# A nanobody against the CRISPR protein Cmr5

A tyrosine stands out from a helix near the end of the target, Cmr5, a CRISPR type III-B/RAMP module-associated protein from Chloroflexota. The binder is a nanobody that meets this largely helical site with its loops CDR1, CDR2 and CDR3.

Target sequence: MNPEHNLDYLAAQHAQAIVQSLKADPKKAENTLTKTLGVLQENGVYACFLYLYAREGETGESIVAKMLELFKSLQFPETPNASKKDEVLKYVAEKITADPPRLLLAKEALEQMLIYARYSAKAAQ

Starting nanobody: QVQLQESGGGLVQAGGSLRLSCAASGNDFILLHMGWYRQAPGKERELVASIFPGGLANYADSVKGRFTISRDNAKNTVYLQMNSLKPEDTAVYYCAAILLSEIRRRPPDDIGFHYWGQGTQVTVSS

Computed backbone of the complex, before any changes:
Amino acid sequence: MNPEHNLDYLAAQHAQAIVQSLKADPKKAENTLTKTLGVLQENGVYACFLYLYAREGETGESIVAKMLELFKSLQFPETPNASKKDEVLKYVAEKITADPPRLLLAKEALEQMLIYARYSAKAAQ
Amino acid sequence: QVQLQESGGGLVQAGGSLRLSCAASGNDFILLHMGWYRQAPGKERELVASIFPGGLANYADSVKGRFTISRDNAKNTVYLQMNSLKPEDTAVYYCAAILLSEIRRRPPDDIGFHYWGQGTQVTVSS
Repeated sequence: MNPEHNLDYLAAQHAQAIVQSLKADPKKAENTLTKTLGVLQENGVYACFLYLYAREGETGESIVAKMLELFKSLQFPETPNASKKDEVLKYVAEKITADPPRLLLAKEALEQMLIYARYSAKAAQ
Repeated sequence: QVQLQESGGGLVQAGGSLRLSCAASGNDFILLHMGWYRQAPGKERELVASIFPGGLANYADSVKGRFTISRDNAKNTVYLQMNSLKPEDTAVYYCAAILLSEIRRRPPDDIGFHYWGQGTQVTVSS
């Protein structure tokens, strides 16, 4: 199995976890995921985390939790608890954004996860 | 590229059970989102169940609690276990699939499937 297929599988695995955690309102989930993907694509990884905390409430924190679990699956340095906003934002700045190889991998993995999650949330309607 | 073959259809009495199988070939199976559709005579094809590569399943309301979709990555096969069958479940059942990479290339509103099997007949007698 090649590395690209492993990244796709991990992204899909965590995407389904997002959608399962948001299954009470799949339409809201789809809308949140669509906006989150746009922020990631336009403004990058740090802005994506900031957006989720600033604008998406409990739904945003749930998505952050799954993003951090994806990072753990990618063998990134110890991830903080999603409930600790300031710790997470510091972690992203210092351990992800400041490390160009890790930043590239994080952006790619998160983008795939959000695309698959948006698809899955729409399919659940 | 991906070829799908259904099996396991047949005639069964109401209240009975059947298990459909869908074997996938020419693909990397663990990257497939898969589903089952059905089409009764004179009706539109409808999604019955789907299963994501990681195992998350979705069901149509009409079959929830009675049907179970599952996958066996070692056998490259998806199953539809159909219990408590009713005459209204009579239809041709189609296996469908789409690769994760194909999902990435689709417009946001397009949640359809790309590959289709030939179908297998399920007939539930009263």

The structures here are predicted, and each outcome reflects a computed rating of the interface, not a measurement. Numbering is sequential along each chain, not by an antibody scheme. Each variant changes the running best, initially the starting nanobody, and is compared with it.

## Tyrosine in place of Ile103

What happens when CDR3 carries tyrosine at position 103? The modelled interaction gets much weaker. Ile103 rests against the target's Tyr119, whereas the variant cannot be placed reliably on the target. A large, polar-tipped ring may not fit where a compact hydrocarbon does, and isoleucine stays.

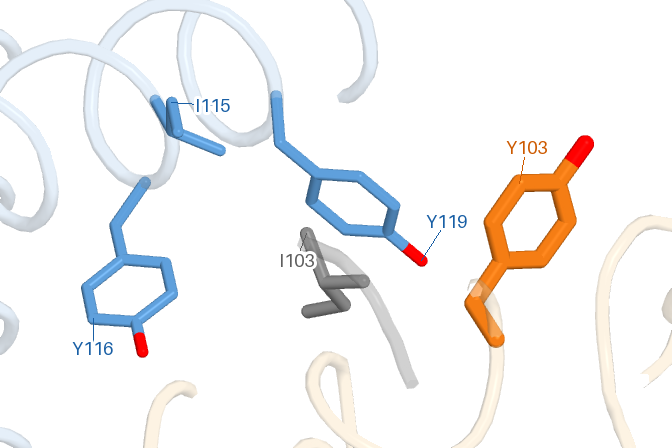
Tyrosine in place of Ile103, overlaid on the earlier pose near Ile115, Tyr116 and Tyr119, with the old side chain gray, the new one orange and target residues blue. Here and below, any dashes link polar atoms that lie close in one sampled model; a bond that most other predictions lack is treated as absent in the text.

## Tryptophan in place of Asn58, valine in place of Asp109

How does the nanobody fare with tryptophan at 58 in CDR2 and valine at 109 in CDR3? Computed binding goes down sharply. Asn58 lies against the target's Ala124, and Asp109 sits near the like-charged Glu30 of the target. Valine would remove that repulsion, while tryptophan adds considerable bulk. With no trustworthy pose and no separate variants, neither change can be singled out, and both are dropped.

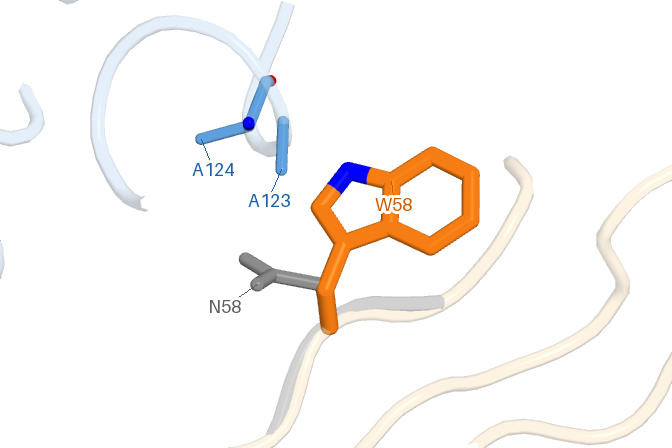
Tryptophan in place of Asn58, overlaid on the earlier pose beside the target's Ala123 and Ala124.

## Asparagine in place of Leu31

Does CDR1 gain or lose from asparagine at 31? The modelled interface improves. Leucine leans on the target's His5 and Tyr9, while asparagine only grazes Asn6, Asp8 and Tyr9, and the binder's Phe52 loses touch with Ser120. These lighter contacts do not explain the gain, though a small amide may suit such polar surroundings. This variant becomes the running best.

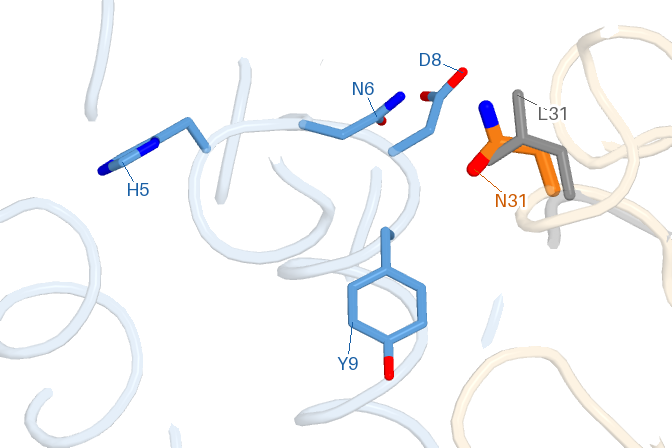
Asparagine in place of Leu31, with the target's His5, Asn6, Asp8 and Tyr9.

## Valine in place of Pro53

What follows from valine at 53 in CDR2? Computed binding stays about the same. Both residues nestle against the target's Tyr9 and Ala12, although the binder's Phe52 slips off Tyr116 in the variant. Either small nonpolar side chain seems adequate, and proline is retained.

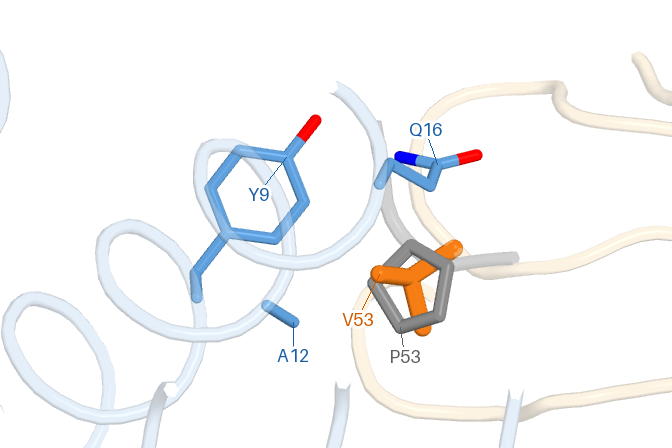
Valine in place of Pro53, with the target's Tyr9, Ala12 and Gln16.

## Histidine in place of Asn31

How does histidine compare with asparagine at this CDR1 position? The variant is expected to be a weaker binder. Histidine still brushes the target's Asn6 and Asp8, but no longer Tyr9. Elsewhere, the binder's Phe52 regains Ser120, and its Asp109 loses a salt bridge that the running best makes with Lys122. Since leucine also trails asparagine, small size may matter along with polarity. Asn31 remains.

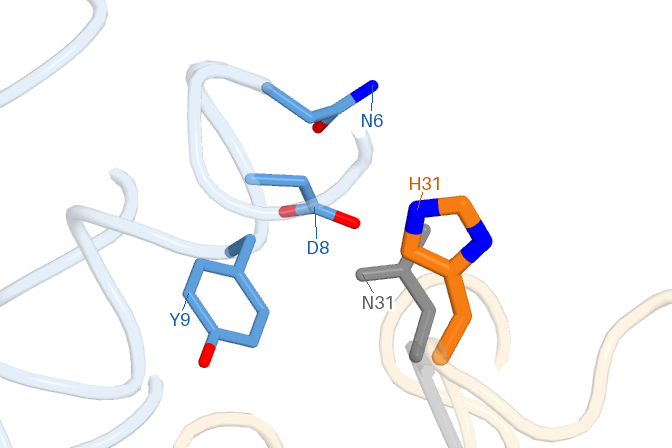
Histidine in place of Asn31, with the target's Asn6, Asp8 and Tyr9.

## Threonine in place of Ile111

What does threonine do at 111 in CDR3? The modelled interface deteriorates severely. Ile111 fits against the target's Tyr119, Lys122 and Ala123, and its backbone hydrogen-bonds to Tyr119. The variant's placement is too uncertain to read. Threonine is similarly branched but smaller and polar, so it probably offers too little hydrophobic surface. Isoleucine is kept.

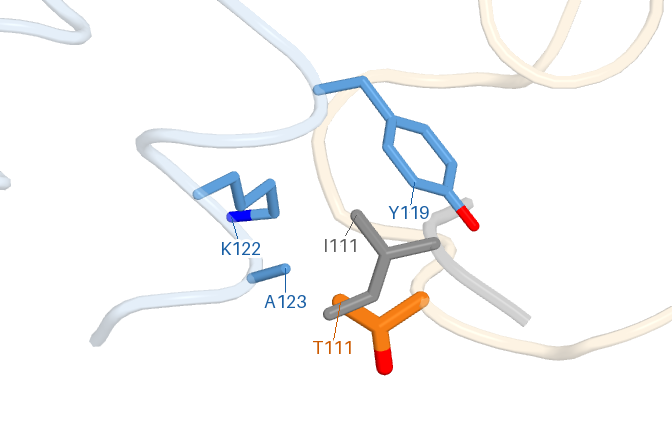
Threonine in place of Ile111, overlaid on the earlier pose by the target's Tyr119, Lys122 and Ala123.

## Leucine in place of Gly54

What is the effect of a leucine side chain at 54 in CDR2? Computed binding falls steeply. Gly54 skims the target's Tyr9 and Gln16, and with leucine the prediction finds no dependable arrangement. There may be no room for a side chain, or the loop may need backbone angles that glycine adopts most easily. The change is discarded.

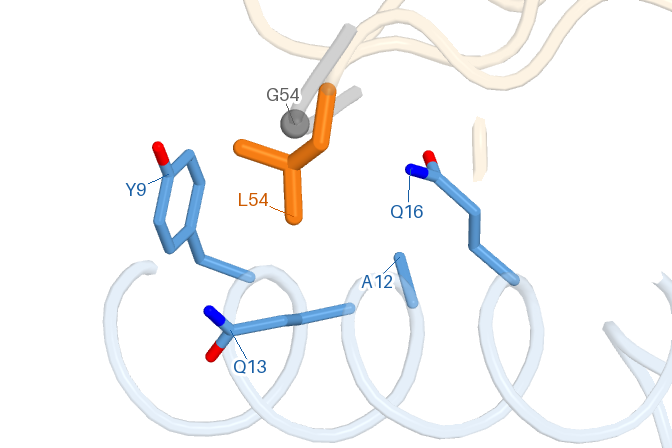
Leucine in place of Gly54, with the target's Tyr9, Ala12, Gln13 and Gln16.

## Asparagine in place of His33

How does the design respond to asparagine at 33 in CDR1? The modelled interaction gets stronger. Histidine simply presses against the target's Tyr119, whereas asparagine hydrogen-bonds to it, a plausible source of the gain. The binder's Phe52 also recovers Ser120, and its Asp109 gives up the Lys122 salt bridge. Those same shifts accompany histidine at 31, so they are unlikely to decide the outcome. Asn33 joins Asn31 in the running best.

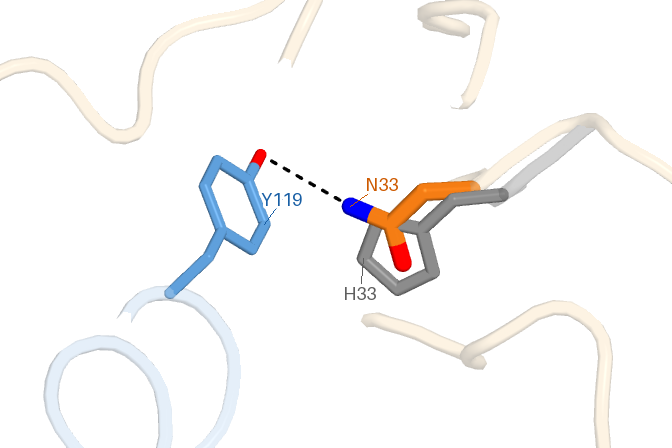
Asparagine in place of His33, beside the target's Tyr119.

## Leucine in place of Phe52

Where does leucine at 52 in CDR2 leave the nanobody? It is expected to be a far weaker binder. Phe52 spans the target's Ala12, Tyr116, Tyr119 and Ser120, bridging helices from opposite ends of the sequence. The variant yields no credible pose, perhaps because leucine lacks the ring's reach and flat face. Phenylalanine stays.

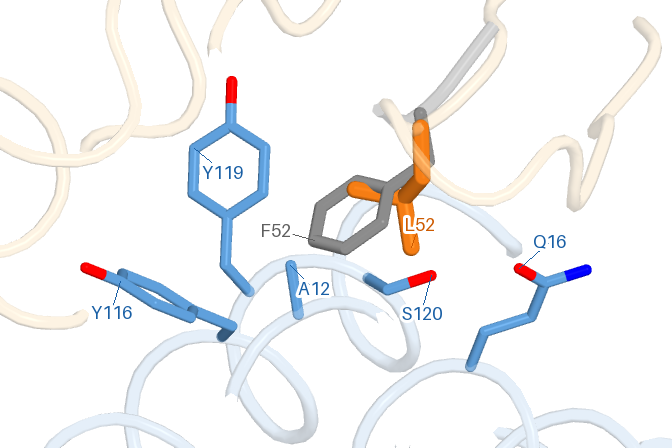
Leucine in place of Phe52, with the target's Ala12, Gln16, Tyr116, Tyr119 and Ser120.

## Tyrosine in place of Asp110

What comes of tyrosine at 110 in CDR3? The modelled interaction is essentially unchanged. Either residue makes only glancing contact with the target's Tyr119, though the binder's neighboring Ile111 stops resting on that ring in the variant. Tolerance of such different chemistry suggests a peripheral position. The running best keeps aspartate.

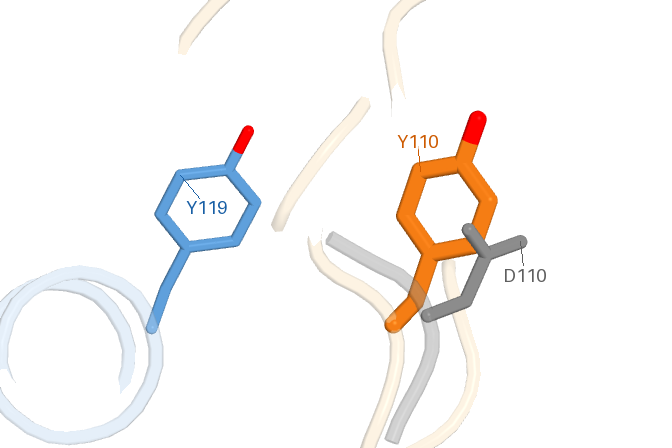
Tyrosine in place of Asp110, near the target's Tyr119.

## Glutamate in place of Leu56

How does a negative charge at 56 in CDR2 play out? Computed binding goes down. Leu56 lies along the target's Gln16 and Val19 and hydrogen-bonds to Gln16 through its backbone. Glutamate still touches Gln16 and adds a hydrogen bond to Gln20, but loses Val19 and the backbone bond. The binder's Gly54 and Gly55 also lose their backbone bonds to Gln16, and Phe52 leaves Ser120. Leucine apparently helps seat the whole loop, and it is retained.

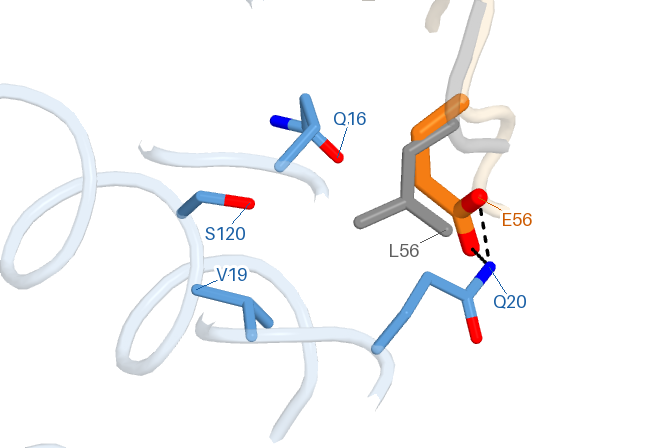
Glutamate in place of Leu56, with the target's Gln16, Val19, Gln20 and Ser120.

## Histidine in place of Ile98

What does histidine bring to position 98, at the base of CDR3? The modelled interface deteriorates greatly. Ile98 makes only faint contact with the target's Tyr119, and the variant has no reliable placement. So slight a contact does not explain the loss; isoleucine may instead support the loop's shape. It remains.

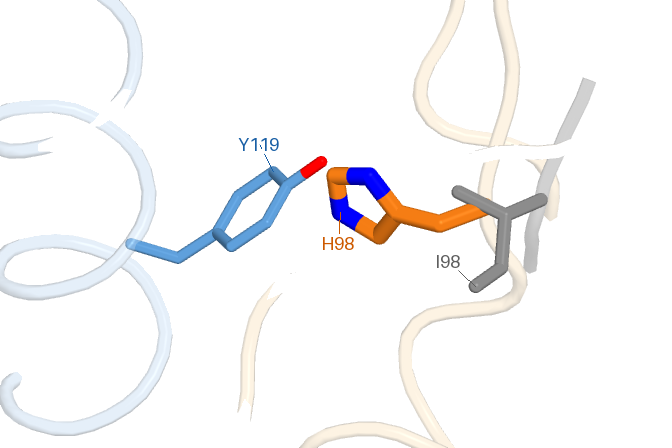
Histidine in place of Ile98, near the target's Tyr119.

## Valine in place of Asn33

How does valine compare with asparagine at 33 in CDR1? The modelled interaction gets weaker. Valine cannot make asparagine's hydrogen bond to the target's Tyr119 and finds no lasting contact of its own. The binder's Phe52 trades Ala12 and Tyr116 for Gln16, and Gly54 loses its backbone bond to Gln16. Together with the histidine result, this points to the value of a well-placed amide, and Asn33 stays.

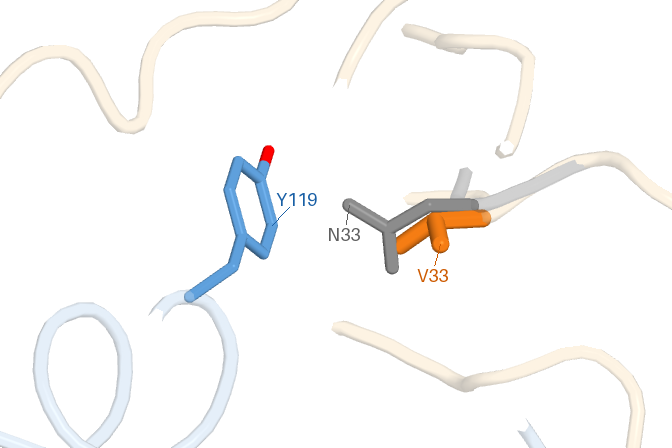
Valine in place of Asn33, beside the target's Tyr119.

## Tryptophan in place of Phe52

What happens with a larger aromatic ring at 52 in CDR2? The variant is expected to be a weaker binder. Tryptophan keeps phenylalanine's partners and also reaches the target's Gln16. However, the binder's Asn33 loses its hydrogen bond to Tyr119, Leu56 leaves Val19, and Asn58 leaves Ala124. The extra bulk seems to displace its neighbors. With leucine apparently too small, phenylalanine is kept.

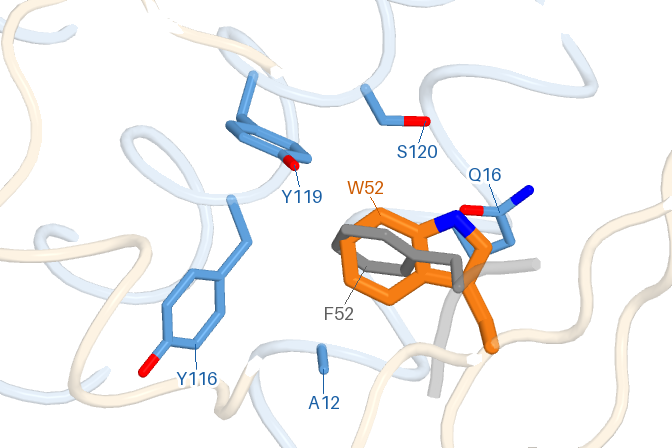
Tryptophan in place of Phe52, with the target's Ala12, Gln16, Tyr116, Tyr119 and Ser120.

## Leucine in place of Asp28, arginine in place of Ile30

How does CDR1 fare with leucine at 28 and arginine at 30? Computed binding goes up. Asp28 has no persistent partner, whereas leucine settles against the target's His5. Arginine keeps isoleucine's contact with Tyr9, and its long side chain extends to Met1. The binder's Asn31 also gains a hydrogen bond to the backbone of His5. Broader coverage of the target's N-terminus may explain the gain, but neither change can take the credit alone. Both are carried forward.

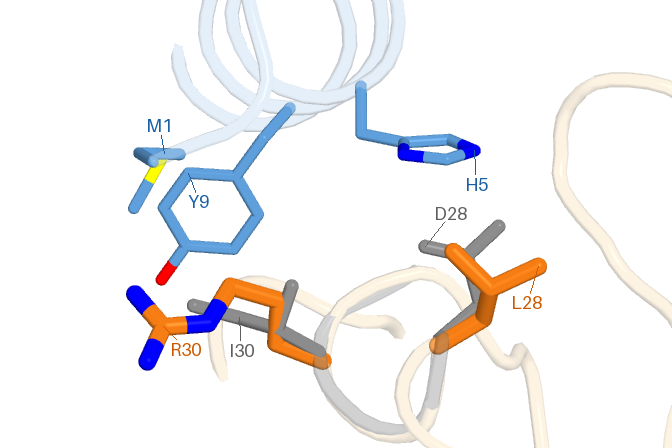
Leucine in place of Asp28 and arginine in place of Ile30, with the target's Met1, His5 and Tyr9.

## The resulting nanobody

The best design overall carries Leu28, Arg30, Asn31 and Asn33, all in CDR1. Its predicted interface is confident, and it is expected to be a much stronger binder than the starting nanobody.

Final sequence: QVQLQESGGGLVQAGGSLRLSCAASGNLFRNLNMGWYRQAPGKERELVASIFPGGLANYADSVKGRFTISRDNAKNTVYLQMNSLKPEDTAVYYCAAILLSEIRRRPPDDIGFHYWGQGTQVTVSS

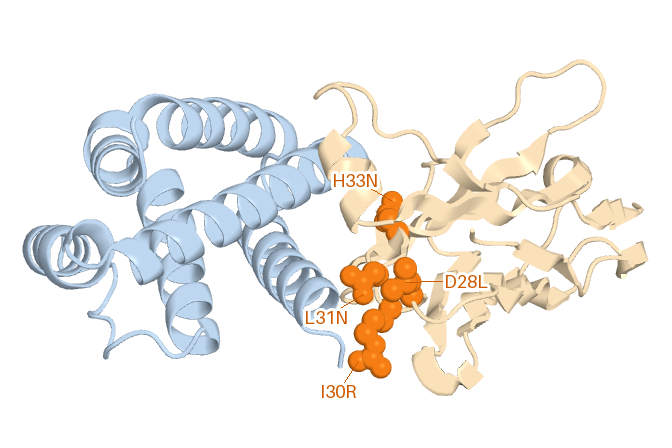
The whole final complex, with the target pale blue, the binder pale orange and the side chains that differ from the start as orange spheres.

## What this target wants from a binder

The predictions favor surrounding the target's Tyr119 with a hydrogen-bonding asparagine at binder position 33, phenylalanine at 52, and isoleucines at 103 and 111. Near the target's Gln16 and Val19, they favor glycine at 54 and hydrophobic leucine at 56, with the CDR2 backbone supplying hydrogen bonds. At the target's N-terminus, they favor a small amide at 31 and the pairing of Leu28 with Arg30.

The binder's Leu100 and Arg104 both lie against the target's Tyr116, and Arg104 also forms a salt bridge with Asp8, but neither is varied, so their importance is untested. Binder positions 53 and 110 tolerate the alternatives tried.

The predictions argue against resizing Phe52, adding bulk at 54 or 103, putting glutamate at 56, making 98 or 111 polar, and combining tryptophan at 58 with valine at 109. Here, a side chain that fits without disturbing its neighbors appears to matter more than one that touches more of the target.